Researcher: The target is a YcxB family protein from Priestia megaterium, possibly a single domain of it: MMVTEDGLVEKSSKGEVKTPWLSITQIRETDEHLFILVSAMSGYVIPTSTFADVKALQQFKETLNVARAEKTG

The starting nanobody, numbered sequentially rather than by an antibody scheme, is: QVQLQESGGGLVQAGGSLRLSCTVSGRTSSTAYMGWFRQAAGKGREFVAAMLWHEGETYHTDSVKGRFTISKDSAKNTMYLQMNSLKPEDTAVYYCAHGGGRFNLSDPNYYDNWGQGTQVTVSS

In silico complex, binder last:
């Protein structure tokens, strides 16, 4: 998953998916997951174990928040 | 690799109850969400209920609210669907499903692993 100027880009064996910054309604962290919500029942879920440590997770969240703020600004 | 096995289906009279089980094996620590879907003869798979596995939040389609309850037993790696006040319209093959990553909880295309299904038949 990549943070870009226009949103999140996910590349997989199924192709490329773009999620515009304005479509993200909430970023939510729990003990087990980081949720990037597009609606109440849809979005992305990333295991917190994907990050090397808490600092890496918080840096990723800050990167997302900064990028989102630049588009809503 | 996640493997799913449903059980608990059967024949029941209208107004009756059944509890379906879905046992999860393999790499269960990566489970983000799970769901129940059903497929009546000649129809597509219809969303019934889903839950966020670790967070515990649950979602039900309107036609089953108040009658069906999704739950889990984490120690047994098992998801349940308690089905009360069953109607003939609930007759279908019930499937459990597992997913993570990009999601839409009500859309079967967003689930990666499926069980084989268990038949539920509700007679009038």
């Amino acid at each position: 998953m990549m943070v870009t100027e226009d949103g999140l880009v996910e590349k997989s064996s199924k192709g490329e998916v773009k999620t515009p910054w304005l479509s993200i309604t909430q970023i939510r962290e729990t003990d087990e997951h980081l949720f990037i919500l597009v609606s109440a029942m849809s979005g992305y879920v990333i295991p917190t174990s994907t990050f090397a440590d808490v600092k890496a997770l918080q840096q990723f969240k800050e990167t997302l928040n900064v990028a989102r703020a630049e588009k809503t600004g | 690799q996640v493997q799913l096995q449903e059980s608990g289906g059967g024949l029941v009279q209208a107004g009756g109850s059944l509890r379906l089980s879905c046992t999860v094996s393999g790499r269960t620590s990566s489970t983000a969400y799970m769901g129940w879907f059903r497929q009546a003869a000649g129809k597509g798979r219809e969303f019934v209920a889903a839950m966020l596995w670790h967070e515990g939040e649950t979602y039900h389609t309107d036609s089953v609210k108040g009658r069906f309850t999704i739950s889990k037993d984490s120690a047994k790696n098992t998801m349940y669907l308690q089905m009360n006040s069953l109607k003939p319209e609930d007759t279908a093959v019930y499937y459990c499903a597992h997913g993570g990553g990009r999601f839409n909880l009500s859309d079967p295309n967003y689930y990666d692993n499926w069980g084989q299904g268990t038949q539920v038949t509700v007679s009038s």

Modeller: The structures and binding effects here may be plausible, but all are computed and none is measured.

Researcher: In the binder's CDR3, Asn104 touches the target's Ser42, while Leu105 lies against its Met41 and shares a backbone hydrogen bond with it. What happens with isoleucine in place of Asn104 and arginine in place of Leu105?

Modeller: Predicted affinity falls sharply, and the binder has no reliable placement. Arginine may be a poor partner for a greasy methionine, but either substitution could be responsible.

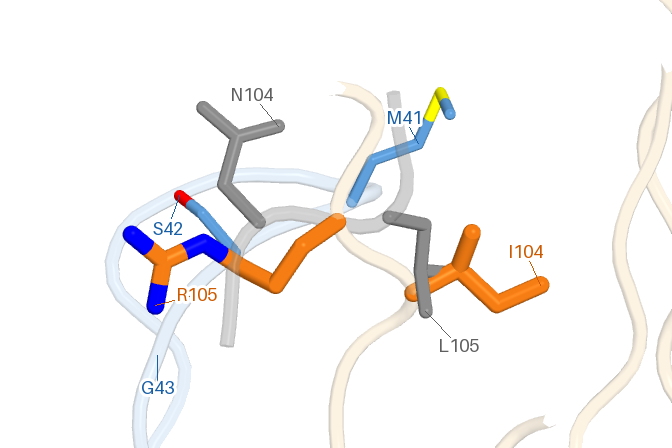
Isoleucine at 104 and arginine at 105, laid onto the earlier pose near target Met41, Ser42 and Gly43, with old side chains gray, new ones orange and target residues blue. These views use one predicted model apiece and draw its polar contacts as dashes; the text goes by what most predictions agree on, which may be fewer bonds.

Researcher: Tyr59 in CDR2 also rests against the target's Met41. How about glutamine in place of Tyr59?

Modeller: That design is predicted to bind worse, and its position on the target is uncertain. An aromatic face suits methionine, and a flexible amide probably cannot cover it as well.

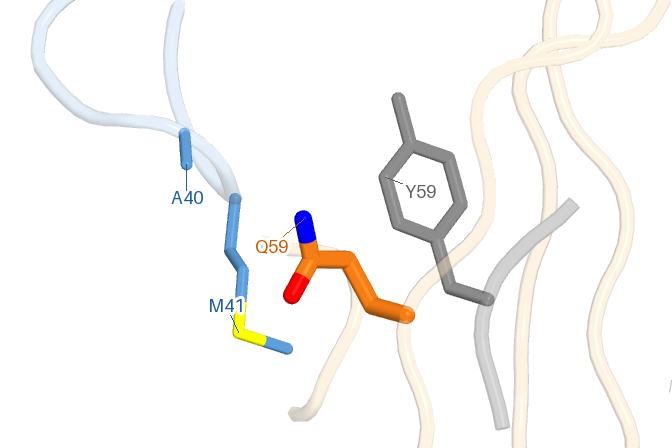
Glutamine in place of Tyr59, with target Ala40 and Met41.

Researcher: And tyrosine in place of Arg102, the CDR3 residue lying against the target's Val17 and Tyr44?

Modeller: The modelled interface improves, making this the best design so far. Tyr102 keeps those neighbours, adds the target's Gly43 and forms a hydrogen bond with its Lys14 that involves backbone. A flat ring probably fits this largely nonpolar patch better than a flexible, charged chain.

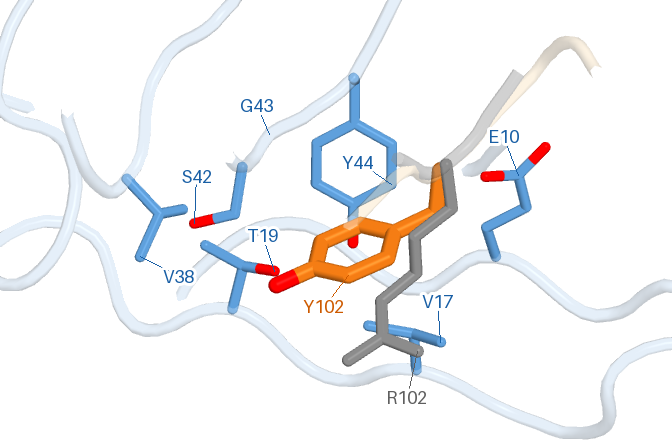
Tyrosine in place of Arg102, with target Val17, Gly43 and Tyr44.

Researcher: Tyr111 in CDR3 has no lasting contact with the target. What does tryptophan in place of Tyr111 do?

Modeller: It comes out ahead in the prediction and is carried forward with Tyr102. Trp111 makes no lasting contact either, and the binder's Phe103 loses touch with the target's Phe35, so contacts don't explain the gain. The larger ring might support the loop.

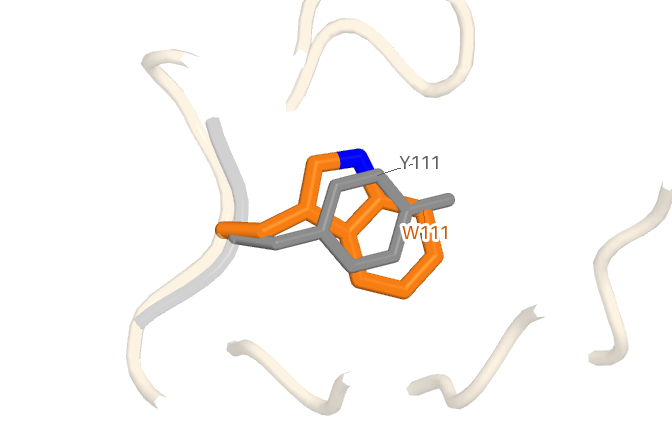
Tryptophan in place of Tyr111, with no target residue close enough to draw.

Researcher: In CDR2, Glu55 hydrogen-bonds to the target's Thr30 and His33 and touches its Phe35. Tyr102 covers the target's Val17, Gly43 and Tyr44. What about asparagine in place of Glu55 with phenylalanine in place of Tyr102?

Modeller: The modelled interface deteriorates badly. Phe102 retains the ring's contacts, but Asn55 keeps only Phe35, and the binder's His54 leaves the target's Glu32. I suspect the shorter, neutral asparagine cannot replace glutamate's hydrogen bonds, though the pairing leaves that open.

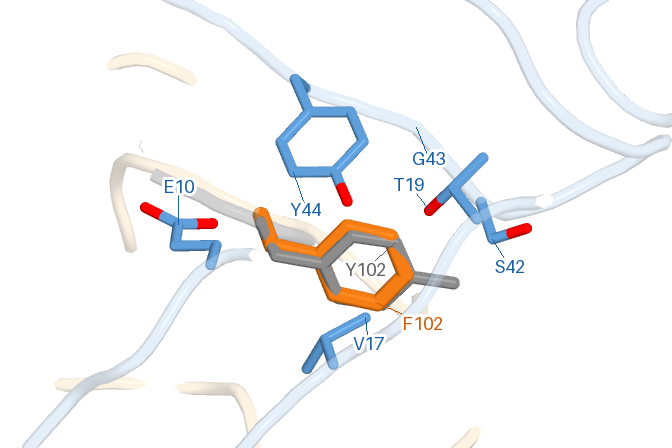
Phenylalanine in place of Tyr102, with target Val17, Gly43 and Tyr44.

Researcher: The binder's Phe103 spreads across the target from Met41 to Val45, with a backbone hydrogen bond to Gly43. How does threonine in place of Phe103 fare?

Modeller: It is predicted to bind much worse. The backbone bond survives, but the side-chain packing disappears. Threonine seems too small and polar to cover this stretch.

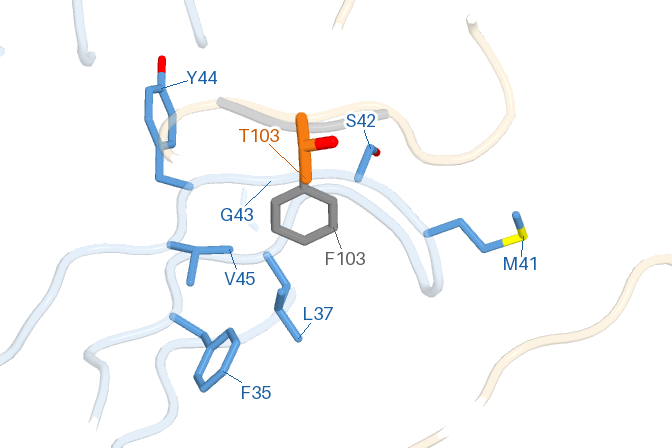
Threonine in place of Phe103, with target Phe35, Leu37 and Met41 through Val45.

Researcher: Take isoleucine in place of Glu55, which bonds to the target's Thr30 and His33, and glutamine in place of Asp112, which forms a salt bridge from CDR3 to the target's Lys14.

Modeller: Predicted affinity drops steeply. Ile55 touches the target's Arg28 and Phe35, but its hydrocarbon side chain cannot hydrogen-bond, and Gln112 has no lasting partner. Losing either acidic anchor could account for the result.

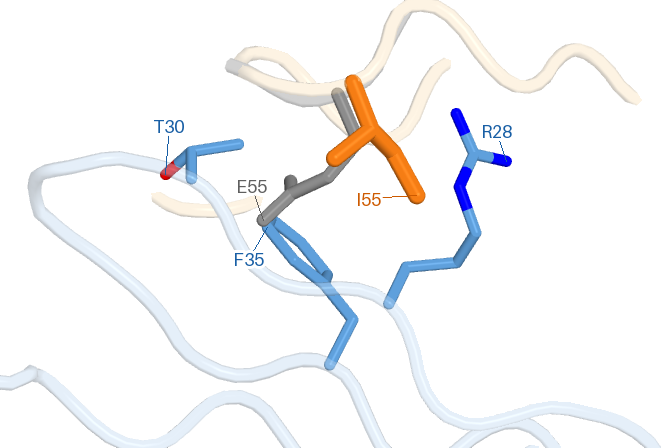
Isoleucine in place of Glu55, with the old binder laid onto the new pose beside target Arg28, Thr30 and Phe35.

Researcher: Glu57 in CDR2 forms a salt bridge with the target's Arg28, and Phe103 still covers its Met41 to Val45. What about tryptophan in place of Glu57 with methionine in place of Phe103?

Modeller: Predicted affinity rises, and this becomes the best design so far. Trp57 lies against the target's Arg28, Thr30 and Phe35. Met103 keeps the backbone bond to Gly43 but otherwise touches only Ser42 and Val45. A broad ring against arginine and phenylalanine may repay the lost salt bridge, although this design cannot apportion the credit.

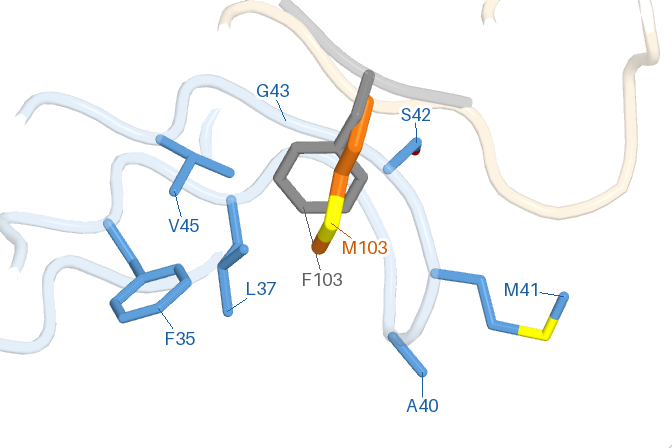
Methionine in place of Phe103, with target Ser42, Gly43 and Val45.

Researcher: Suppose Trp57 stays, with phenylalanine back in place of Met103, which touches the target's Ser42 and Val45 and bonds to Gly43.

Modeller: That comes out behind in the prediction, so methionine stays. Phe103 regains its wide coverage, and the binder's Ala32 and Tyr33 both meet the target's Val45. The contacts don't explain this loss: touching more residues need not mean a better fit.

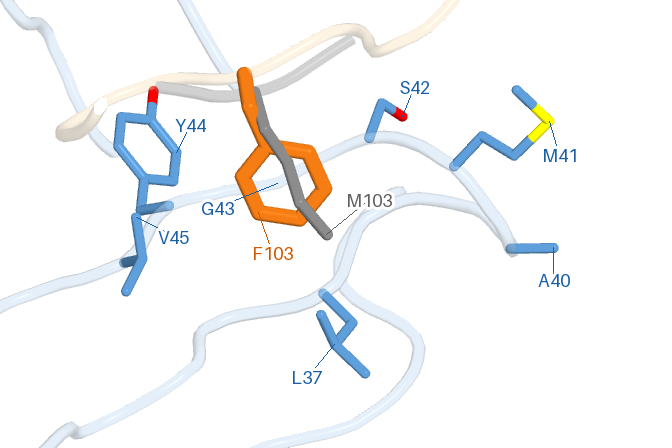
Phenylalanine in place of Met103, with target Met41 through Val45.

Researcher: Tyr33 in CDR1 now hydrogen-bonds to the target's Lys14, as does Gly100 in CDR3 through its backbone. What follows from methionine in place of both Tyr33 and Gly100?

Modeller: The modelled interface deteriorates severely, with no dependable pose. Methionine lacks tyrosine's hydroxyl, and a side chain where glycine sat could crowd or bend the loop. Either is plausible.

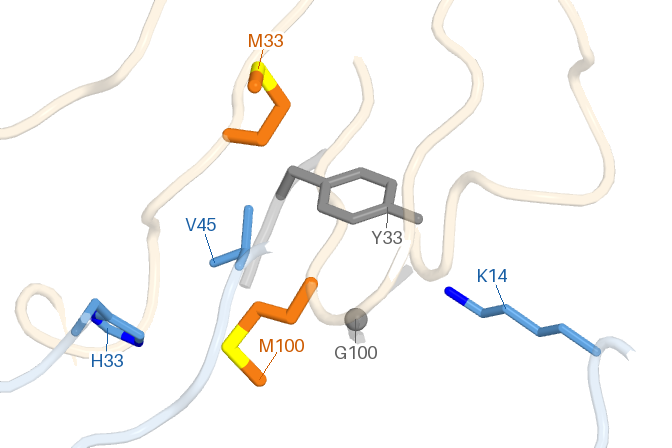
Methionines in place of Tyr33 and Gly100, with target Lys14, His33 and Val45.

Researcher: Next is lysine in place of Tyr59, beside the target's Met41, and asparagine in place of Tyr102, which contacts its Lys14, Val17, Gly43 and Tyr44.

Modeller: This design is predicted to bind far worse. Lys59 still touches Met41, while Asn102 keeps only Tyr44 and bonds to the backbone of the target's Val45. The binder shifts, and its Glu55 loses its hydrogen bonds. Removing both rings may loosen the fit enough to disturb distant contacts.

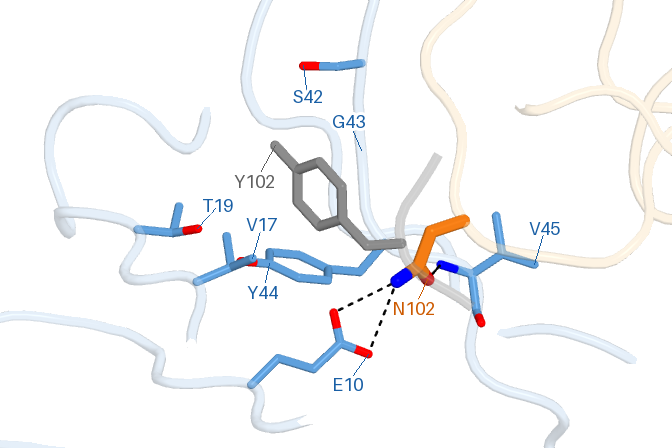
Asparagine in place of Tyr102, with target Val17, Gly43, Tyr44 and Val45.

Researcher: Leu52 in CDR2 touches the target's Phe35, and Met103 its Ser42, Gly43 and Val45. What about phenylalanine in place of both Leu52 and Met103?

Modeller: The pair comes out ahead in the prediction and is now the best design so far. Phe52 reaches the target's Val45 as well as Phe35, and Phe103 again spans Met41 to Val45. Since restoring Phe103 alone is unfavorable, the gain points to Phe52, whose ring probably fills the space between those hydrophobic side chains.

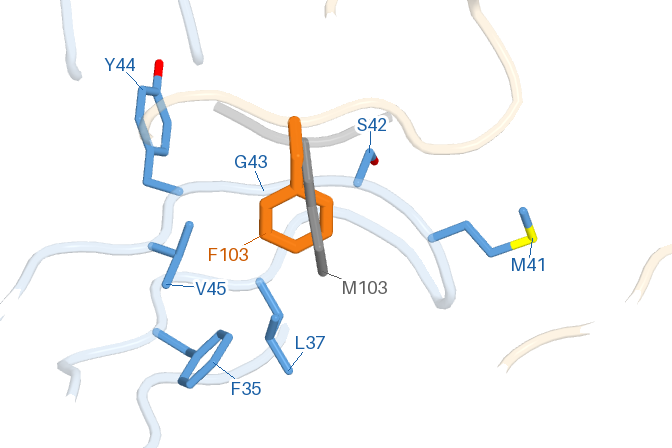
Phenylalanine in place of Met103, with target Phe35, Leu37 and Met41 through Val45.

Researcher: Ala32 in CDR1 touches the target's Val45, and Trp57 its Arg28, Thr30 and Phe35. How does isoleucine in place of Ala32 do, together with leucine in place of Trp57?

Modeller: Predicted affinity falls. Ile32 adds the target's His33 and Pro47, but Leu57 only grazes Arg28. Losing the broad ring may outweigh the added packing, or isoleucine may itself be too bulky.

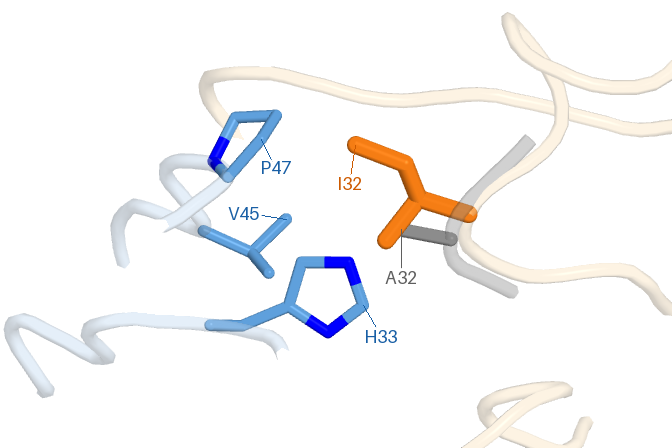
Isoleucine in place of Ala32, with target His33, Val45 and Pro47.

Researcher: What about aspartate in place of Tyr102, over the target's Val17, Gly43 and Tyr44, with methionine in place of Leu105, against its Met41?

Modeller: That falls far behind in the prediction. Met105 preserves leucine's contacts. Asp102 bonds to the backbone of the target's Val45, but gives up Val17 and Gly43 and sits near its Glu10. Lost packing and repulsion between like charges make aspartate the likelier cause.

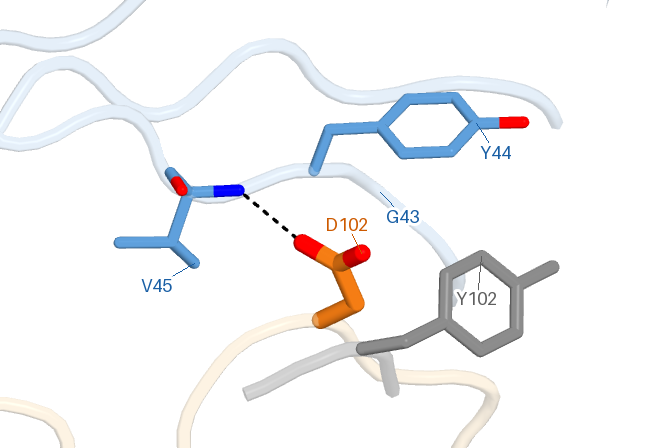
Aspartate in place of Tyr102, with the old binder laid onto the new pose beside target Gly43, Tyr44 and Val45.

Researcher: And phenylalanine in place of Tyr102, on that same patch, with glycine in place of Asp112, the salt-bridge partner of the target's Lys14?

Modeller: The modelled interface deteriorates. Phe102 makes the same contacts as tyrosine, while Gly112 has no lasting contact. The missing salt bridge is the visible explanation, though tyrosine's hydroxyl could matter too.

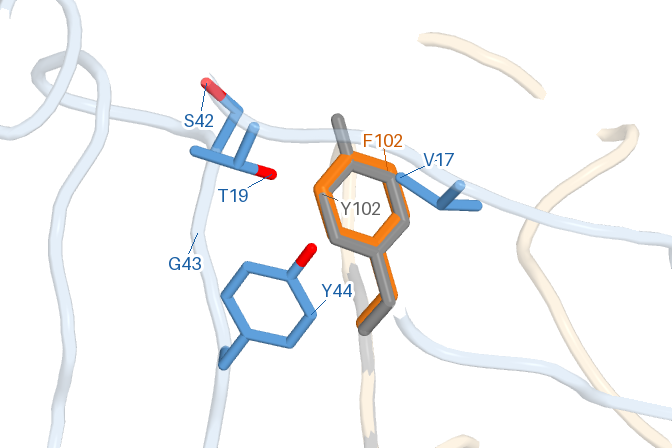
Phenylalanine in place of Tyr102, with target Val17, Gly43 and Tyr44.

Researcher: The binder's Gly101 shares a backbone hydrogen bond with the target's Val45. What happens with alanine in place of Gly101 and glutamine in place of its neighbour Tyr102, on the Val17 patch?

Modeller: Predicted affinity falls a long way. Ala101 keeps the bond, and Gln102 still touches the target's Val17 and Tyr44, though not Gly43. The binder's Tyr33 and Phe52 both leave Val45, and its Asp112 loses the salt bridge. Either substitution may subtly reseat the loop.

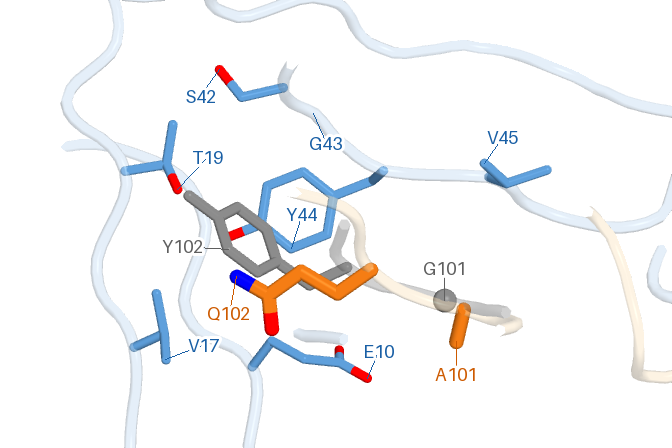
Alanine in place of Gly101 and glutamine in place of Tyr102, with target Val17, Gly43, Tyr44 and Val45.

Researcher: How about serine in place of Tyr102 by itself, where the ring meets the target's Val17, Gly43 and Tyr44?

Modeller: It is predicted to bind worse. Ser102 gains hydrogen bonds with the target's Glu10 and, through backbone, Lys14, but packs only against Tyr44. Those bonds apparently cannot make up for uncovering Val17 and Gly43.

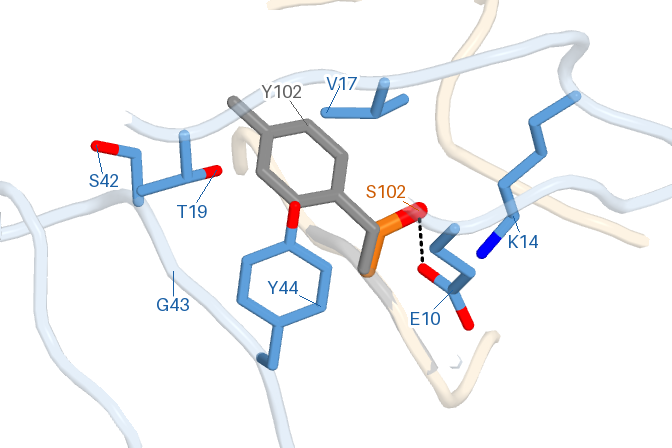
Serine in place of Tyr102, with target Glu10, Lys14, Val17 and Tyr44.

Researcher: Consider asparagine in place of Ala32, beside the target's Val45, and tryptophan in place of Phe103, across its Met41 to Val45.

Modeller: The design comes out far behind in the prediction. Asn32 adds a hydrogen bond to the target's His33 and Trp103 reaches its Leu37, while the binder's Tyr59 loses Met41. Tryptophan may be too large here, or asparagine too polar beside valine; the contacts don't settle it.

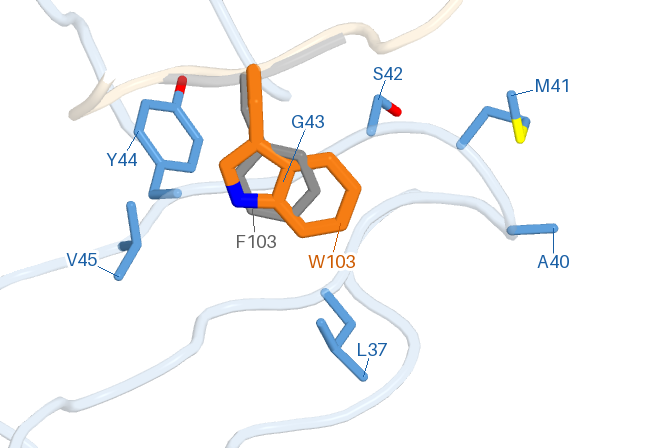
Tryptophan in place of Phe103, with target Leu37 and Met41 through Val45.

Researcher: What about isoleucine in place of Phe52, which touches the target's Phe35 and Val45?

Modeller: Predicted affinity falls. Ile52 keeps Phe35 but misses Val45, just as leucine does. That supports the idea that the ring's longer reach matters.

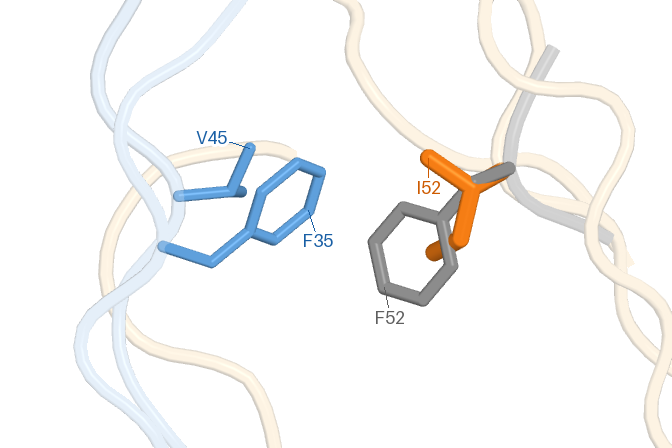
Isoleucine in place of Phe52, with target Phe35 and Val45.

Researcher: Which design is best overall?

Modeller: The one with phenylalanine in place of Leu52, tryptophan in place of Glu57, tyrosine in place of Arg102 and tryptophan in place of Tyr111. It is predicted to bind far better than the start, with a confidently modelled interface.

Its sequence is: QVQLQESGGGLVQAGGSLRLSCTVSGRTSSTAYMGWFRQAAGKGREFVAAMFWHEGWTYHTDSVKGRFTISKDSAKNTMYLQMNSLKPEDTAVYYCAHGGGYFNLSDPNYWDNWGQGTQVTVSS

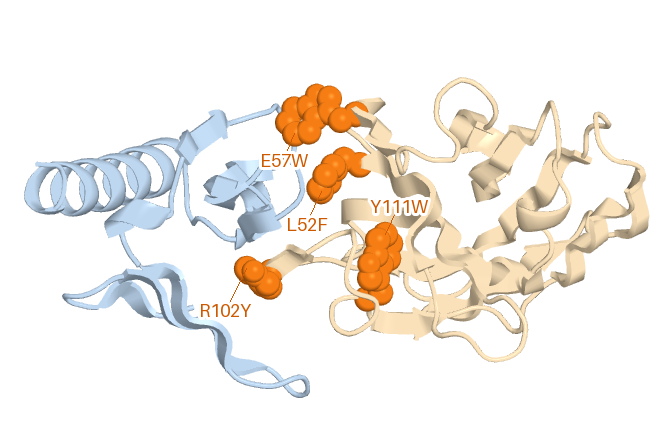
The whole final complex, with the target pale blue, the binder pale orange and the side chains that differ from the start as orange spheres.

Researcher: So what does this target want from a binder?

Modeller: The predictions favor aromatic side chains around a CDR3 whose backbone, at 101, 103 and 105, pairs with the target's Val45, Gly43 and Met41. They favor binder Tyr102 over the target's Val17 and Tyr44, Phe52 between its Phe35 and Val45, and Tyr59 against its Met41. Position 103 suits a sizeable hydrophobic residue: methionine leads alongside Leu52, while the best design pairs phenylalanine with Phe52. Trp111 helps for unclear reasons, though it ends with a backbone-mediated hydrogen bond to the target's Lys14.

On evidence from paired substitutions only, the predictions also favor keeping binder Trp57 against the target's Arg28, Glu55 for its Thr30 and His33, Asp112 for its Lys14, and small residues at 32, 100 and 101. They disfavor trading the rings at 59, 102 or 103 for smaller polar side chains, and probably an acid near the target's Glu10. Extra contacts alone are no guarantee of higher predicted affinity.